# A minibinder against a bacterial esterase

The starting design was a 68-residue minibinder that lay against a bacterial esterase mainly through its third helix, with further contacts from its second helix and the loop between them. All structures and binding effects described here were inferred by computation, not observed in experiments.

Target sequence: MPELRLIDSAALPYLLSVPDGTPPESGWPVLCFLHGYDEAAPMPIHKALTLHGPLNPGNPERVQETFIIVAPQMPVAGDRWYRFAGAVKEVVLSSVDSHHGDRHRLYLTGFSFGGNGVLDLALTQKDIWAALWPVDLTRVPVGDPERPVWISLGEVARRNTKGFVQALDLKAASDGLEADRIYLDEGQDHVGSARLAYRDARIYDWLLARRL

Starting binder: RDVELTPEDRRFLAELAESPELQRGAELARMSARGELTDVSGLTADEHNAFLEVFNFITALEFQAHQQ

The predicted pose of the binder on its target:
Amino acid sequence: MPELRLIDSAALPYLLSVPDGTPPESGWPVLCFLHGYDEAAPMPIHKALTLHGPLNPGNPERVQETFIIVAPQMPVAGDRWYRFAGAVKEVVLSSVDSHHGDRHRLYLTGFSFGGNGVLDLALTQKDIWAALWPVDLTRVPVGDPERPVWISLGEVARRNTKGFVQALDLKAASDGLEADRIYLDEGQDHVGSARLAYRDARIYDWLLARRL
Amino acid sequence: RDVELTPEDRRFLAELAESPELQRGAELARMSARGELTDVSGLTADEHNAFLEVFNFITALEFQAHQQ
Repeated sequence: MPELRLIDSAALPYLLSVPDGTPPESGWPVLCFLHGYDEAAPMPIHKALTLHGPLNPGNPERVQETFIIVAPQMPVAGDRWYRFAGAVKEVVLSSVDSHHGDRHRLYLTGFSFGGNGVLDLALTQKDIWAALWPVDLTRVPVGDPERPVWISLGEVARRNTKGFVQALDLKAASDGLEADRIYLDEGQDHVGSARLAYRDARIYDWLLARRL
Repeated sequence: RDVELTPEDRRFLAELAESPELQRGAELARMSARGELTDVSGLTADEHNAFLEVFNFITALEFQAHQQ
């Protein structure tokens, strides 16, 4: 498994994972992860960014062997990732430039308030994200980001499944995994939904089939 | 900076004024704004739900104002 690197940027500090192998000719796909409320500073960054996302050590090795993974940490707890849209873009594009990333395969995921951030950022950055993957987010987005979306529902988000389906024209995963807009609920609580979502190979395969 | 409130927004504010659960959520949201709430995993389920309802309401309005 690739070593996690701490980059202490003035914009936002972040953890970076770069696959060990030879990049695809077009570059590595890039997965950016937005954390939830509890994982903001002052929680130690290595703990914060490995609890509830793609960098959790319980996840399949293919996750870190396939994607450049970028996980920034917010300086203050809150549901305000939208204020850091520029910083997140800078961190992602810097990782692309430094490590042979594929600009056409940038993916944005997030847990809980970080899932809110996925959709909020995408509403203002419509041309950079190939696909969006919010996990057990807490509110229906204020508009349509006009990109492929996979929503992993858990205890919090299932309270408004109908709202998400209506806002984003989602199809159930049970109807097939080929759709550009999908929701999936495996019947878990808030934290459990993140654990199942980030270890689910189907979602990573779905992401990799999307590109700009 | 102000976004026009919908009928649903006005109904939520009326509920907030009369609901001890939502008032507890508002207290938690104020604690968060003061940097006094760094961990929500320790809240009871009722507190956590009330916090999310109030915080979601505030954040949705703030984001709409930001987006113009």

Helix 2 and the loop met target Tyr37, and the loop also hydrogen-bonded to target Asp38. Helix 3 ran past target Phe113 and Thr138 toward Arg80, Tyr82 and Val142. Each variant was made from the best design so far and compared with it.

## Hydrogen bonds from the helices

Ser32Tyr + Asn56Gln altered both contacting helices. Binder Ser32, in helix 2, had hydrogen-bonded to target Tyr37. Asn56, in helix 3, had bonded to the backbone and side chain of target Thr138 and rested against Arg139. Carrying these changes, the binder was predicted to bind far worse. It could not be placed reliably. Larger side chains may have disrupted closely fitted hydrogen bonds, but neither change could be blamed individually.

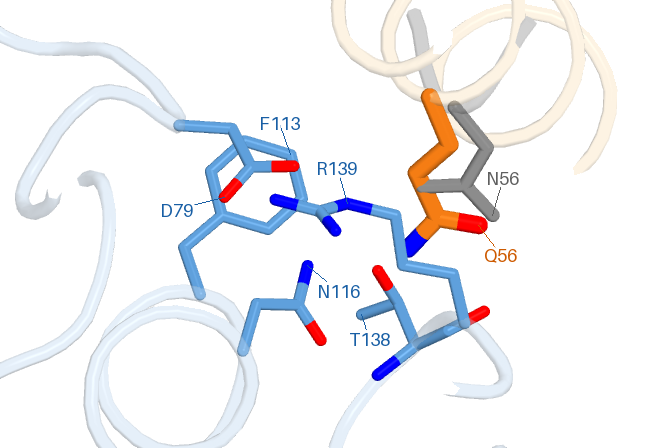
Asn56Gln overlaid on the earlier pose near target Thr138 and Arg139, with the old side chain gray, the new one orange and target residues blue. Here and below, any dashes link polar atoms that lie close in one sampled model; the text follows the consensus of the predictions, so the two can differ.

## The connecting loop

Val40Thr changed a loop residue that lay against target Tyr37 and made a backbone hydrogen bond to Asp38. Predicted binding went up sharply, and the change was kept. Threonine preserved those contacts and added a side-chain hydrogen bond to target Asp38. It has nearly the shape of valine, so its hydroxyl probably supplied the bond without disturbing the packing.

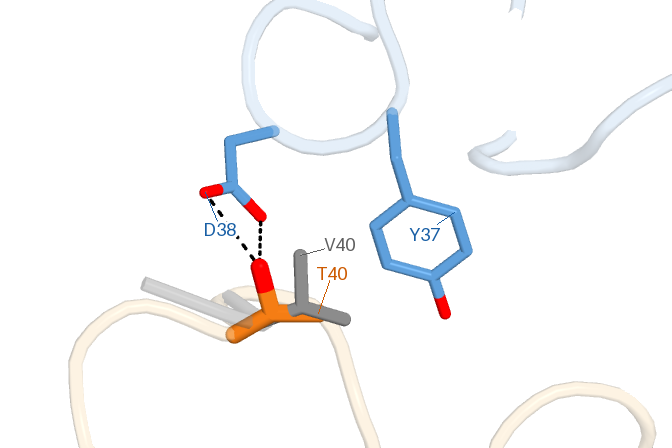
Val40Thr beside target Tyr37 and Asp38.

Thr38Pro replaced a binder loop residue that only grazed target Tyr37 and Asp38. With proline in place, the modelled binder fell far short of the best design so far. No dependable pose emerged. Proline restricts the backbone and lacks an amide hydrogen, so it may have distorted the loop.

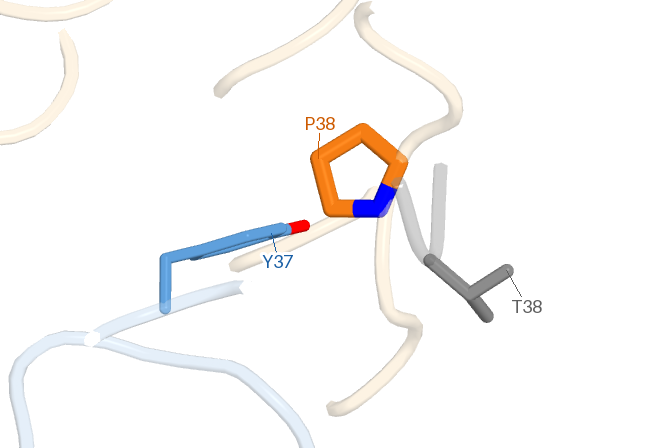
Thr38Pro overlaid on the earlier pose near target Tyr37.

Thr40His exchanged the hydroxyl that bonded to target Asp38 for a ring. Computed binding strength was much lower than with threonine. Histidine kept the packing on target Tyr37 and the backbone bond, but lost the side-chain bond. Binder Phe51 also left Tyr37, suggesting a wider shift that outweighed any relief from binder Asp39 moving away from the like-charged target Asp38.

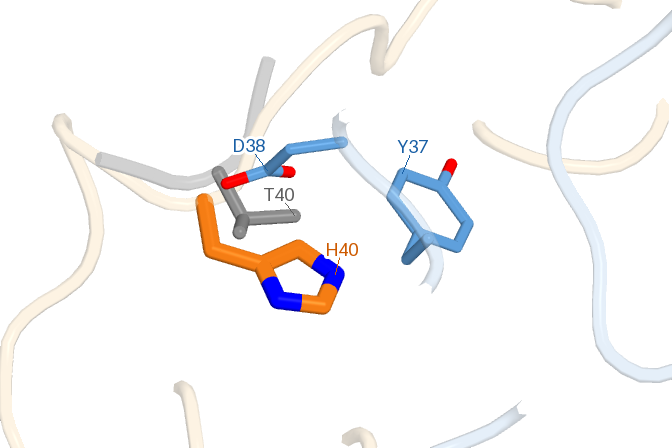
Thr40His beside target Tyr37 and Asp38.

Thr40Tyr put a larger, hydroxyl-bearing side chain where threonine met target Tyr37 and Asp38. Following this change, predicted binding was greatly reduced. The binder's placement was uncertain, but tyrosine probably held its hydroxyl too far out to substitute for threonine's.

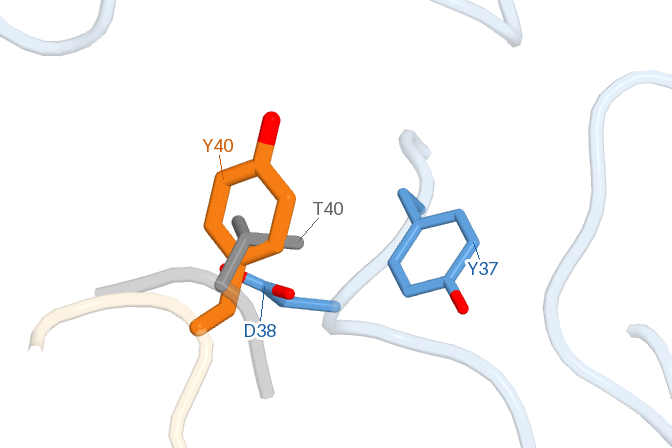
Thr40Tyr overlaid on the earlier pose near target Tyr37 and Asp38.

## Helix 2 and the early turns of helix 3

Arg30Glu + Leu52Glu changed a helix 2 residue with no lasting target contact and a helix 3 residue that leaned on target Phe113 and Val156. In a word, the prediction was better, and both changes were carried forward. Glu52 lay against target Thr138 and formed a salt bridge with Arg159, which lost its hydrogen bond to binder Asn49. Glu30 still had no steady partner. The new charge pair was a plausible cause, although the changes were not tested separately.

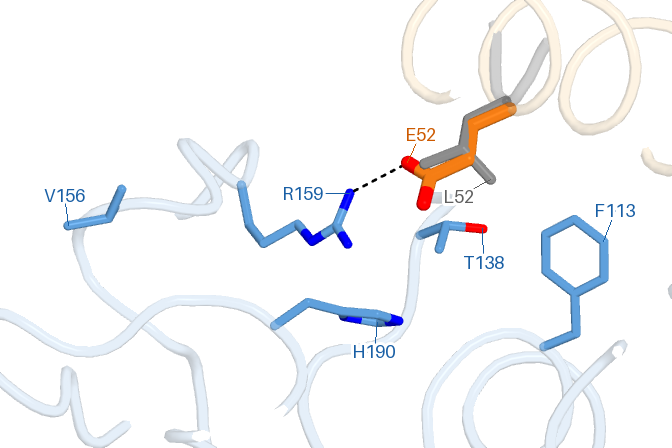
Leu52Glu among target Phe113, Thr138, Val156 and Arg159.

Ser32Lys replaced the serine bonded to target Tyr37 with a long, positive side chain. Carrying lysine, the binder was expected to bind far worse than the best design so far. No reliable arrangement was found, leaving both size and charge as possible causes.

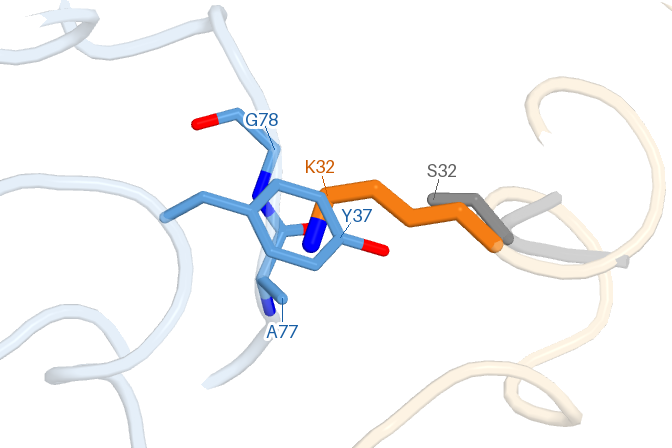
Ser32Lys overlaid on the earlier pose near target Tyr37, Ala77 and Gly78.

Ser32Glu placed a negative charge at the same contact with target Tyr37. Predicted binding went down steeply, and the pose was again unresolved. Since both charges fared badly, bulk or loss of the serine's hydrogen bond seemed the likelier explanation.

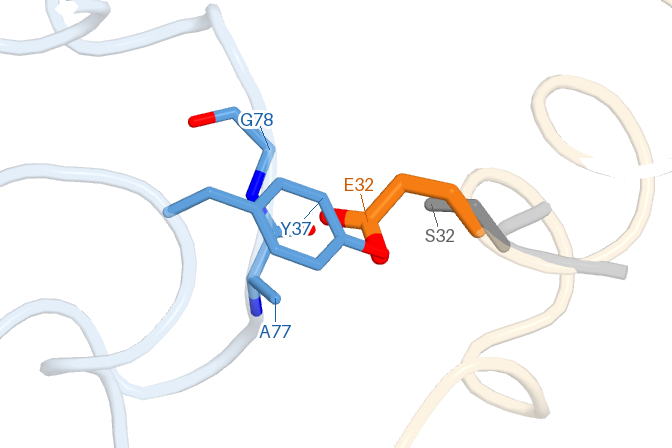
Ser32Glu overlaid on the earlier pose near target Tyr37, Ala77 and Gly78.

## Helix 3 beside target Asp79 and Arg80

Glu62Asn shortened and neutralized the binder residue that formed a salt bridge with target Arg80. With asparagine in place, the binder was predicted to underperform the best design so far by a wide margin. Its contacts could not be assigned, but the missing charge pair was the likely reason.

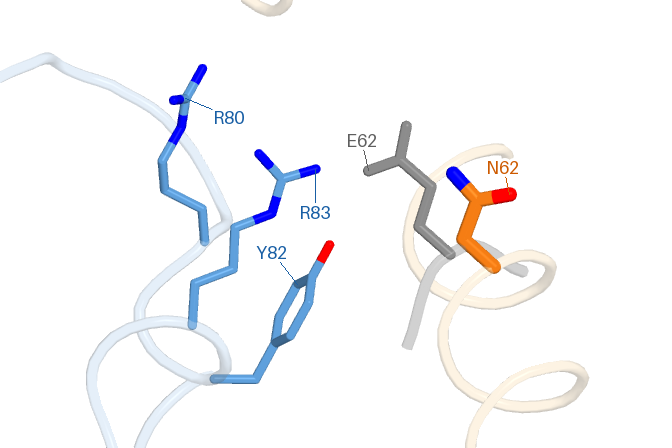
Glu62Asn near target Arg80, Tyr82 and Arg83.

Thr59Arg changed a small residue nestled against target Asp79 and Arg139. Modelled binding strength was far lower, with no trustworthy pose. Arginine might have paired with the aspartate, but it may instead have crowded the interface or been repelled by the target's arginine.

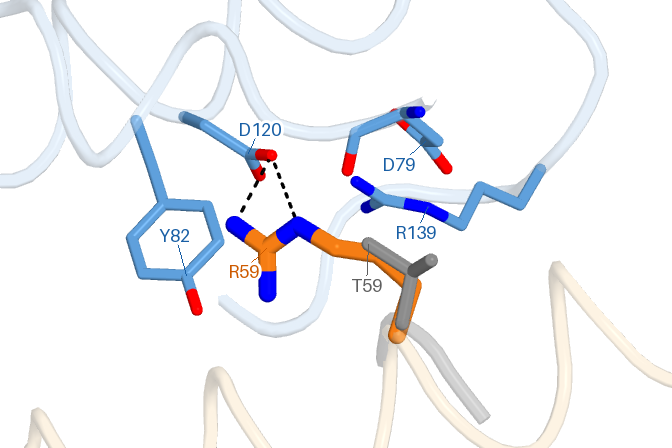
Thr59Arg near target Asp79, Asp120 and Arg139.

## Around target Tyr37

Ser32Ile swapped the hydroxyl bonded to target Tyr37 for a branched hydrocarbon. Following the swap, computed binding was severely reduced. The binder found no well-defined position. Isoleucine carries no charge, which strengthened the inference that this site had little spare room.

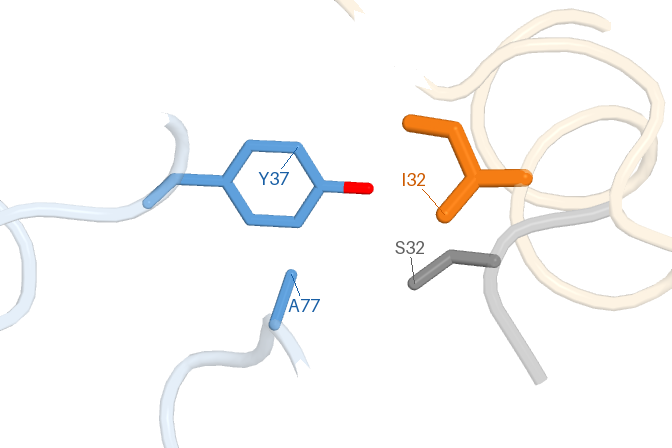
Ser32Ile near target Tyr37 and Ala77.

Thr40Tyr was tried again, now alongside Glu30 and Glu52, replacing the threonine that touched target Tyr37 and bonded to Asp38. In short, the prediction was far worse. This time a pose was obtained: tyrosine lay against both residues but hydrogen-bonded to neither. Binder Ser41 gained a backbone bond to target Asp38, while binder Phe51 lost contact with target Tyr37. The ring's packing apparently could not replace threonine's fit.

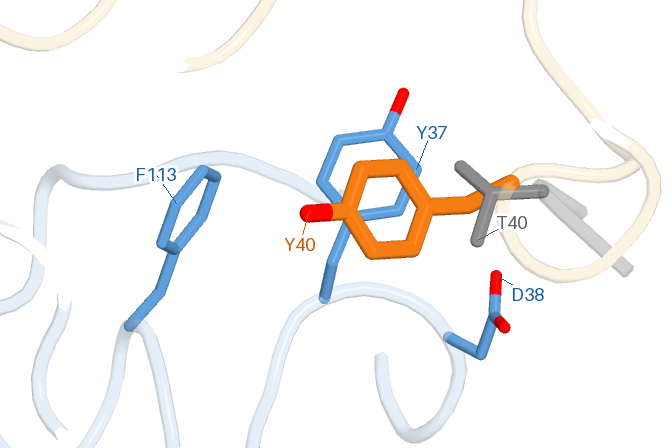
Thr40Tyr beside target Tyr37, Asp38 and Phe113.

## Along helix 3

Glu52Gln + Gln64Leu changed the glutamate that touched target Thr138 and paired with Arg159, together with a glutamine resting on target Val142. Carrying both, the binder was predicted to bind worse. Leu64 kept the valine contact, whereas Gln52 only brushed the target. Loss of the salt bridge was a reasonable explanation, though a cost from Leu64 could not be excluded.

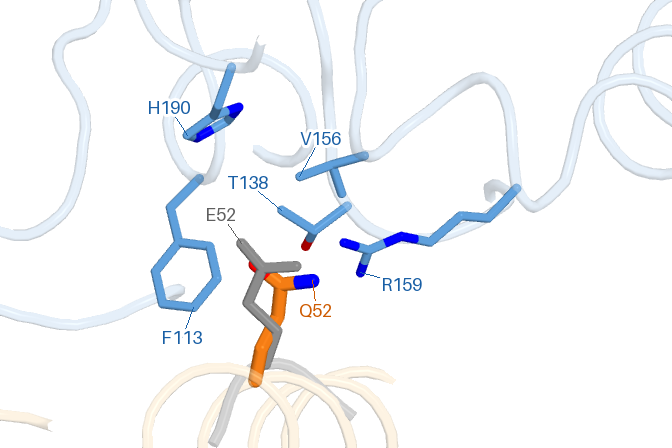
Glu52Gln near target Phe113, Thr138 and Arg159.

Phe63Glu + His66Ile altered the far end of the helix. Phe63 had sat among target Tyr82, Asp120, Leu123, Thr124 and Val142, and His66 against Tyr82. Predicted binding dropped sharply, and no dependable complex emerged. Glutamate would probably be ill suited to a largely nonpolar patch containing an aspartate, but the isoleucine may also have contributed.

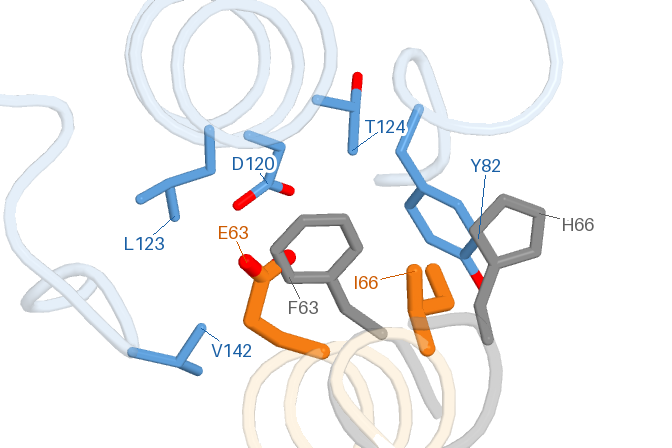
Phe63Glu + His66Ile overlaid on the earlier pose near target Tyr82, Asp120, Leu123 and Val142.

Glu62Arg + Phe63Ala reversed the charge paired with target Arg80 and removed the ring from that same patch. With these in place, the modelled binder trailed far behind the best design so far. Its position was uncertain. Charge repulsion and lost packing were both plausible causes and could not be separated.

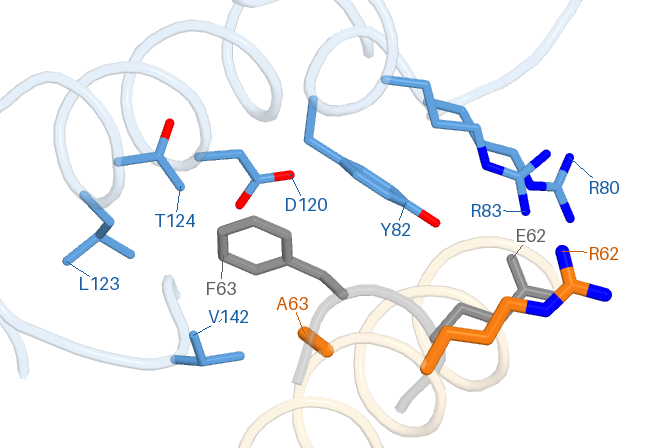
Glu62Arg + Phe63Ala overlaid on the earlier pose near target Arg80, Tyr82, Arg83 and Leu123.

Phe55Leu trimmed a side chain that lay on target Gly78, Asp79 and Phe113. Predicted binding strength was higher than for the best design so far, and the change was kept. Leucine retained target Phe113 and met Tyr37 in place of Gly78 and Asp79, while binder Phe51 lost its contact with Phe113. The smaller hydrophobic group may have fitted more easily, although the contacts alone did not explain the gain.

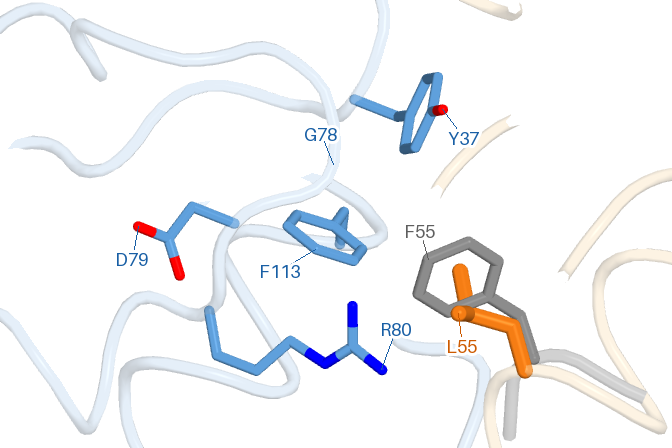
Phe55Leu among target Tyr37, Gly78, Asp79 and Phe113.

## The helix 2 contact

Ser32Ala removed the hydroxyl bonded to target Tyr37 without adding bulk. Following this change, predicted binding was reduced. Alanine only skimmed target Tyr37 and Ala77, and binder Glu62 lost a salt bridge to target Arg83. The penalty was milder than those of larger residues in earlier designs, suggesting that both serine's small size and its hydrogen bond mattered.

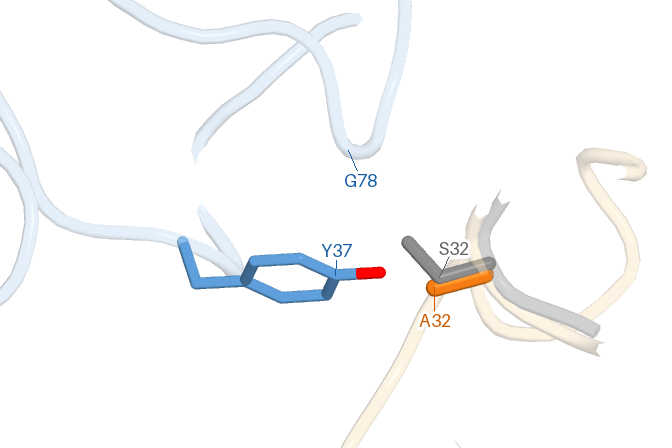
Ser32Ala near target Tyr37 and Gly78.

## The whole interface

The best design overall carried Arg30Glu + Val40Thr + Leu52Glu + Phe55Leu. It was predicted to bind far better than the start, and its interface was modelled with confidence.

Final binder: RDVELTPEDRRFLAELAESPELQRGAELAEMSARGELTDTSGLTADEHNAFEEVLNFITALEFQAHQQ

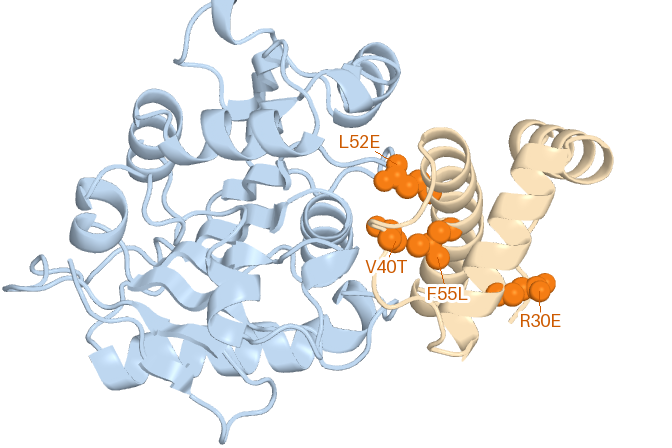
The final complex, with the target pale blue, the binder pale orange and side chains that differ from the start as orange spheres.

Around target Tyr37 and Asp38, the predictions favored small hydroxyl-bearing residues: serine at binder position 32 and threonine at 40. Along helix 3 they favored leucine over phenylalanine at 55, against target Tyr37 and Phe113, and glutamate at 62, facing target Arg80 and Arg83. A compact Thr59 also suited the site, ending up hydrogen-bonded to target Arg80.

Other preferences rested on paired changes and were less certain. These were binder Asn56 for hydrogen bonding to target Thr138, Phe63 for the patch around target Tyr82 and Leu123, and an acidic residue at 52. The Glu52 salt bridge was not a steady feature of the final model, in which binder Asn49 again bonded to target Arg159.

The predictions argued against bulky residues at binder positions 32 and 40, proline at 38, arginine at 59, and loss of the negative charge at 62.